The target is a filamentous hemagglutinin N-terminal domain-containing protein from Synechococcus.

Target sequence: MHAQVVGSSGARNLSTQVGGTSSDAVITGGTQRGNKLFHSFSRFDIAPGSSAVFDGSGTNGVGMIFGRIETGPSKLAGPLGGRNWGGASPALMLMNPFGF

Starting nanobody, numbered sequentially along the chain: QVQLVESGGGLVQVGGSLRLSCVVSGSIFEFYWMGWYRQAPGKRREMVADIFPFDLTFYAGSVKGRFTISRDNAKKTSYLQMNNVKPEDTGVYYCRLEQFRIYWGQGTQVTVSS

All structures and binding outcomes here are computed predictions, and none comes from an experiment.

## Mutant 1: Y59F

Binder residue Y59, in CDR2, only grazes the target's A11. If Y59F were made, binding would probably be about the same. F59 grazes A11 just as lightly, which suggests that the lost hydroxyl does little at the interface. The starting design remains the incumbent, the best design so far, on which each new mutant is built.

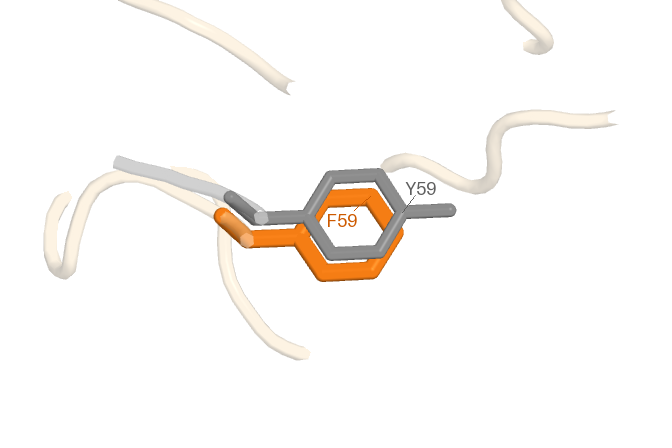
Y59F, with no target residue near enough to draw; close-ups show the old side chain in gray, the new one in orange and target residues in blue. Here and below, any dashes link polar atoms that lie close in one sampled model; some don't hold up in repeat predictions, and the text doesn't count them.

## Mutant 2: F29G

F29G removes a CDR1 ring that rests on the target's M93 and M95. The thing to know about this mutation is that it leaves the predicted interaction about as strong as before. G29 makes no lasting contact, but the binder's F31 leaves target K36 and picks up M93, among other shifts. A neighbor covering part of the same hydrophobic patch may explain why F29 is dispensable. The incumbent stays.

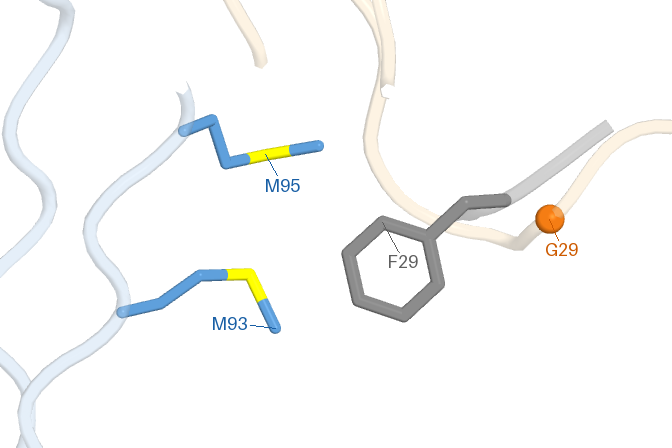
F29G with target residues M93 and M95.

## Mutant 3: F31L and Y59R

F31, in CDR1, lies against the target's K36 and F66, while Y59 is at the fringe near target A11. Binding-wise, the F31L/Y59R variant is predicted to be impaired. The modelled complex is too uncertain to read contacts from. Either the loss of an aromatic ring or the added positive charge could be responsible, and this mutant cannot separate them. Neither mutation is kept.

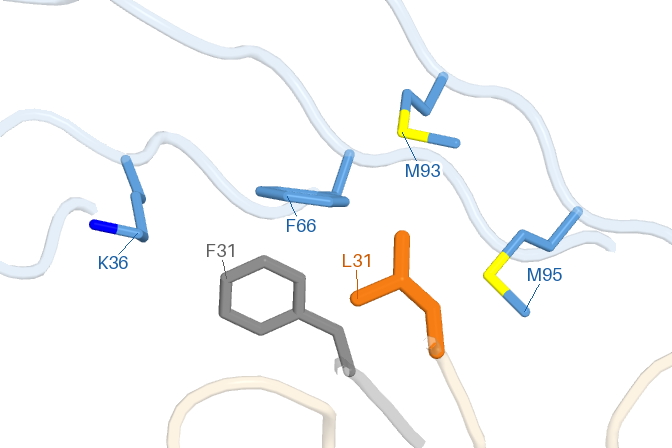
F31L with target residues K36, F66, M93 and M95.

## Mutant 4: F31L

Here F31L comes alone, replacing the ring that meets target K36 and F66. It may render the binder less potent than the incumbent, according to the prediction. Again no reliable binding geometry emerges, so F31L is enough to do harm without Y59R. Leucine is hydrophobic but smaller and branched, and it probably cannot replace a flat aromatic face against F66. The incumbent keeps F31.

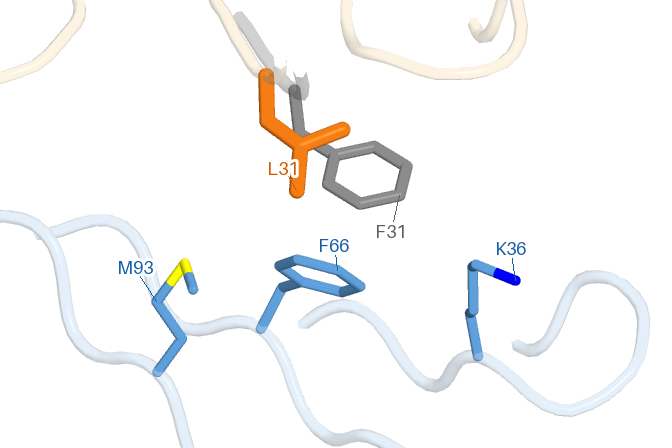
F31L with target residues K36, F66 and M93.

## Mutant 5: P53I and L56F

Both mutations fall in CDR2, where P53 touches the target's F38 and L56 touches its T31. Predicted engagement of the target by the P53I/L56F variant is essentially unchanged. I53 still meets F38, and the larger F56 reaches T31, R33 and F38. Meanwhile, binder W33 loses target M95, and binder F52 trades target L14 and R68 for F38. The interface seems to rearrange without a net benefit, and the incumbent stays.

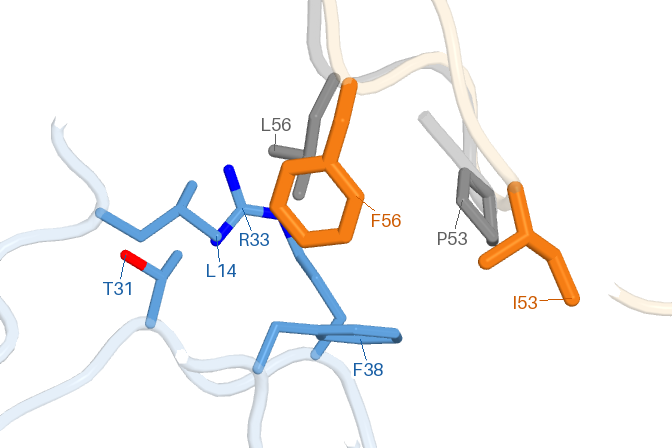
L56F and P53I with target residues L14, T31, R33 and F38.

## Mutant 6: P53I

Now only the proline beside target F38 is replaced, and L56 is left in place. The P53I variant's engagement with the target likely intensifies in the model.

I53 itself has no consistent contact, so the benefit appears indirect. Binder F52 moves from target L14 and R68 onto F38, binder F31 swaps K36 for M93, and binder D50 gains a salt bridge to R68. Proline restricts the backbone, and removing it may let CDR2 settle differently. Similar shifts occur in mutants with no gain, however, so they are at best a partial explanation. The comparison with mutant 5 suggests that L56F cancels the benefit. P53I becomes the incumbent.

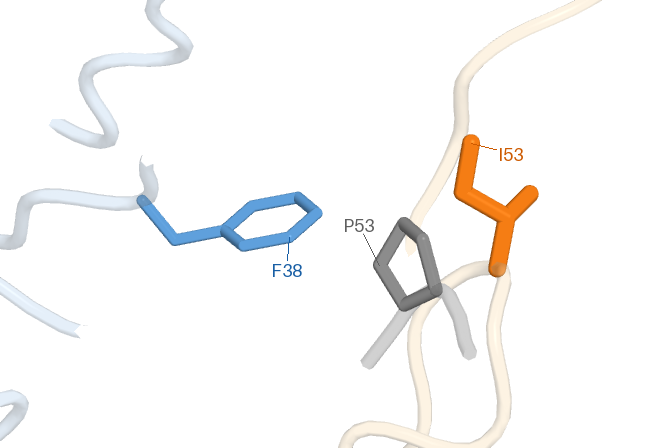
P53I with target residue F38.

## Mutant 7: F31Y and Y59F

In the incumbent, F31 sits on the target's F66, M93 and M95, and Y59 still brushes target A11. If F31Y and Y59F were made together, binding would probably be improved.

Y31 keeps the same partners and F59 remains peripheral. Elsewhere, binder I53 gains target F38 and binder F58 gains A11. Unlike leucine, tyrosine preserves the ring that position 31 seems to need. The neutral result for Y59F in mutant 1 points toward F31Y, but that was a different background, so the credit stays with the pair. Both mutations are carried forward.

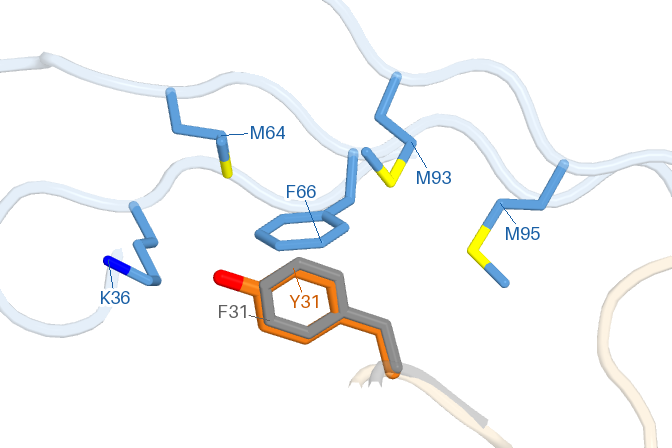
F31Y with target residues K36, M64, F66, M93 and M95.

## Mutant 8: D50Y

D50, in CDR2, forms salt bridges with two target arginines, R12 and R68. The thing to know about D50Y is that it is predicted to weaken the interaction severely. The mutant has no dependable modelled pose. Tyrosine removes the negative charge that pairs with both arginines and puts a bulky ring in its place, and either effect could disrupt the site. The incumbent is retained.

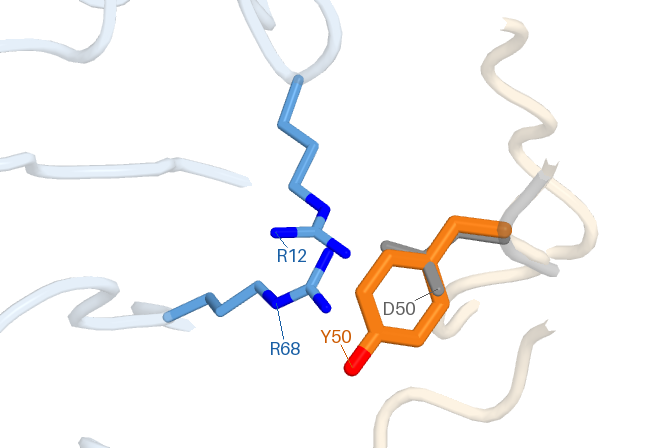
D50Y laid onto the earlier design's pose, with target residues R12 and R68.

## Mutant 9: F54D and F100N

F54, in CDR2, lies against the target's R33, K36 and F38. F100, in CDR3, now only skims target N96 and P97. Binding-wise, the F54D/F100N variant is predicted to be improved.

D54 stays against K36 and forms a salt bridge with it, along with a backbone hydrogen bond to R33. Binder D55 also gains a backbone hydrogen bond to R33, and binder F52 reaches target M95. N100 remains marginal. An acid plausibly suits this basic patch better than a phenyl ring does, although neither mutation is tested alone. The double mutant becomes the incumbent.

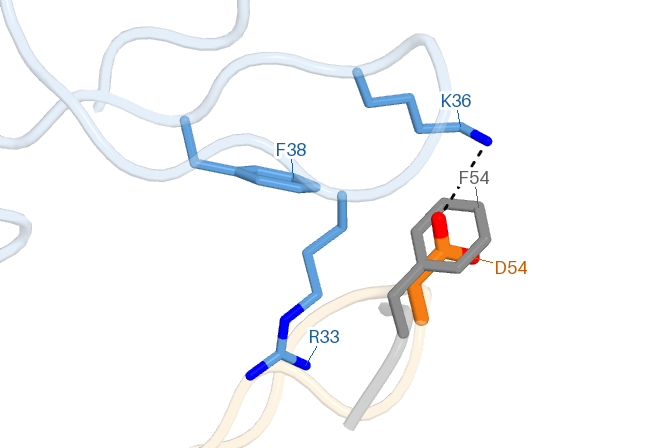
F54D with target residues R33, K36 and F38.

## Mutant 10: D50E

D50E lengthens by one methylene the acid that bridges target R12 and R68. Relative to the incumbent, it may render the binder more potent in predicted binding. E50 keeps both salt bridges, while the binder's framework residue M47 loses contact with R12. No new partner explains the gain, but the longer side chain may meet the arginines with better geometry. Together with D50Y, this suggests that charge is essential here and reach refines the fit. D50E is carried forward.

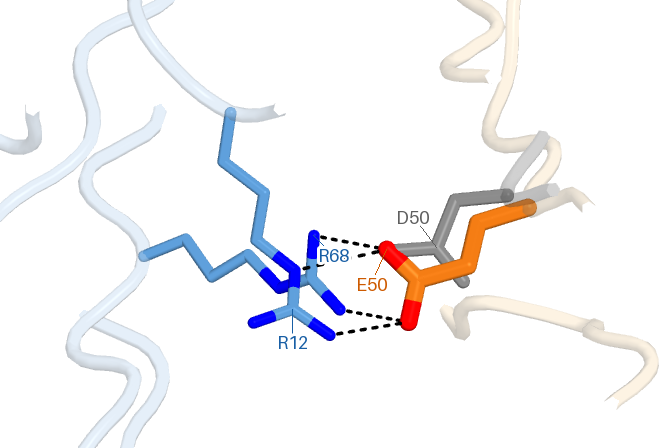
D50E with target residues R12 and R68.

## Mutant 11: F52R

F52, in CDR2, nestles among the target's F38, F66 and M95. Engagement of the target by the F52R variant wanes sharply in the prediction. No trustworthy arrangement of the complex is found. Arginine probably fails because it brings a charge into a hydrophobic patch, on an already basic surface, while giving up the aromatic ring. The incumbent stands.

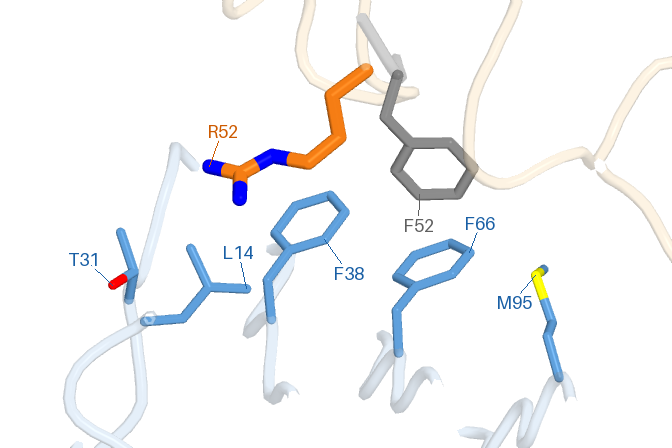
F52R with target residues L14, T31, F38, F66 and M95.

## Mutant 12: W33H and E50W

The binder's W33, in CDR1, leans on target R68, and its E50 pairs with both R12 and R68. The W33H/E50W variant's modelled engagement with the target likely fades by a wide margin. Its placement on the target is too doubtful to interpret. E50W echoes D50Y by exchanging the acid for a large ring, while W33H shrinks the aromatic surface against R68. Either could contribute, and neither is kept.

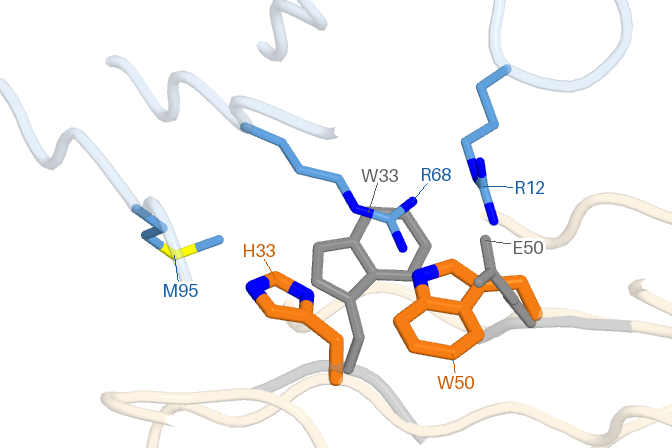
W33H and E50W laid onto the earlier design's pose, with target residues R12, R68 and M95.

## Mutant 13: L56I and F58L

In CDR2, L56 now contacts the target's L14 and F38, and F58 covers its A11, R12 and L14. If L56I and F58L were made, binding would probably be little affected. I56 keeps F38 and trades L14 for R33. L58 holds R12 and L14, while binder M47 picks up A11. These positions appear to tolerate some change in shape when both stay nonpolar. With no clear gain, the incumbent stays.

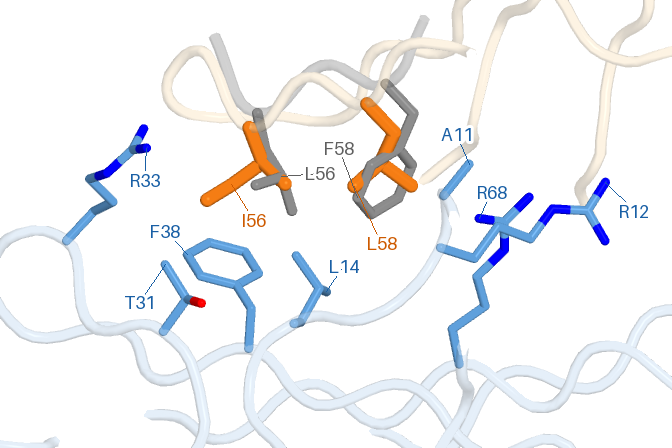
F58L and L56I with target residues A11, R12, L14, T31, R33, F38 and R68.

## Mutant 14: L56E and R96K

L56 rests on target L14 and F38, while the binder's R96, in CDR3, sits near the like charges of target R12 and R68. The thing to know about L56E with R96K is that the pair greatly weakens the predicted interaction. The model cannot place this mutant with confidence. Glutamate would put a charge against two hydrophobic side chains, a plausible cause. Lysine keeps the positive charge but changes shape and hydrogen bonding, so it may share the blame. Both mutations are dropped.

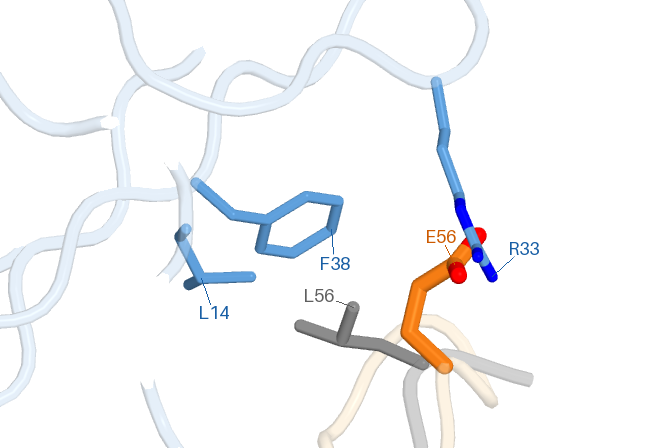
L56E laid onto the earlier design's pose, with target residues L14, R33 and F38.

## Mutant 15: F58Y

F58Y adds a hydroxyl to the ring lying over target A11, R12 and L14. Binding-wise, this variant is predicted to be badly impaired. Yet Y58 retains all those partners and adds a hydrogen bond to the backbone of R12. Farther away, binder F29 gains target M93, and binder D54 loses its backbone hydrogen bond to R33.

These contacts do not readily explain so large a drop. The hydroxyl may be costly to bury, or it may nudge the loop out of position. An extra hydrogen bond is no guarantee of better predicted binding, and the incumbent keeps F58.

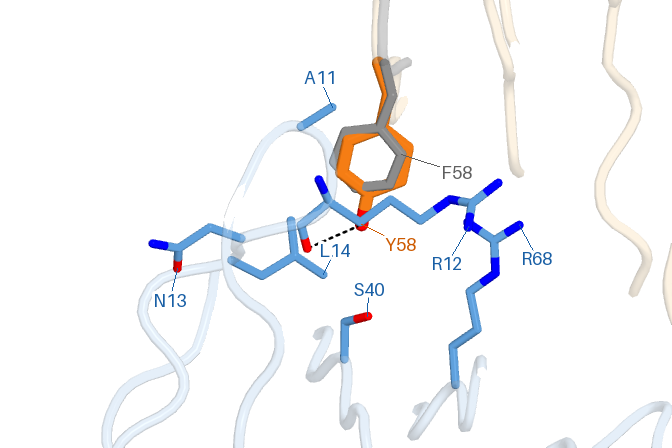
F58Y with target residues A11, R12, N13, L14, S40 and R68.

## Mutant 16: F52L

F52L puts a smaller hydrophobic residue in place of the ring that meets target F38, F66 and M95. The prediction is that it may render the binder far less potent than the incumbent. L52 reaches only F38. Binder Y31 also loses target M93, binder I53 loses F66, and binder D54 loses its backbone hydrogen bond to R33. Since arginine and leucine both fare poorly, this position probably needs the breadth of an aromatic ring as well as hydrophobicity. F52 is retained.

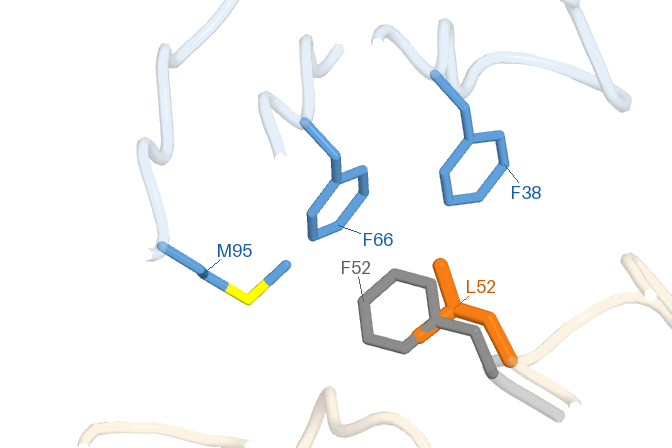
F52L with target residues F38, F66 and M95.

## What the target wants

The best design overall is mutant 10, which carries F31Y, D50E, P53I, F54D, Y59F and F100N. Its modelled interface is confident, and it is predicted to bind far better than the starting nanobody.

Final sequence: QVQLVESGGGLVQVGGSLRLSCVVSGSIFEYYWMGWYRQAPGKRREMVAEIFIDDLTFFAGSVKGRFTISRDNAKKTSYLQMNNVKPEDTGVYYCRLEQNRIYWGQGTQVTVSS

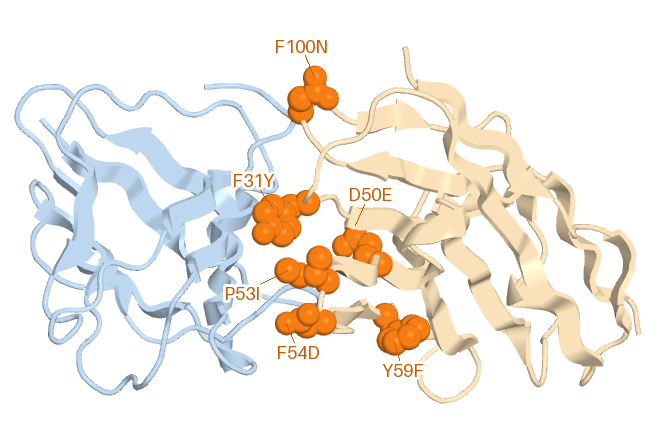
The whole final complex, with the target in pale blue, the binder in pale orange and the side chains that differ from the start as orange spheres.

The predictions favor aromatic rings on the target's hydrophobic strands, with binder Y31 against M64, F66 and M93, and binder F52 against F38, F66 and M95. Beside them, isoleucine is preferred to proline at binder position 53. Binder positions 56 and 58 do best with nonpolar side chains over target F38, L14 and A11.

Acids are favored where the target is basic. Binder E50 bridges R12 and R68, somewhat better than aspartate is predicted to, and binder D54, adopted together with F100N, pairs with K36. The binder's W33, Y37 and E98 also engage the two arginines, and its I102 rests on target P97 and F98, though none of these is tested alone. Binder positions 29 and 59 appear more forgiving.

The predictions argue against leucine at binder positions 31 and 52, arginine at 52, a bulky ring at 50, a hydroxyl on the ring at 58 and, less certainly, a charge at 56.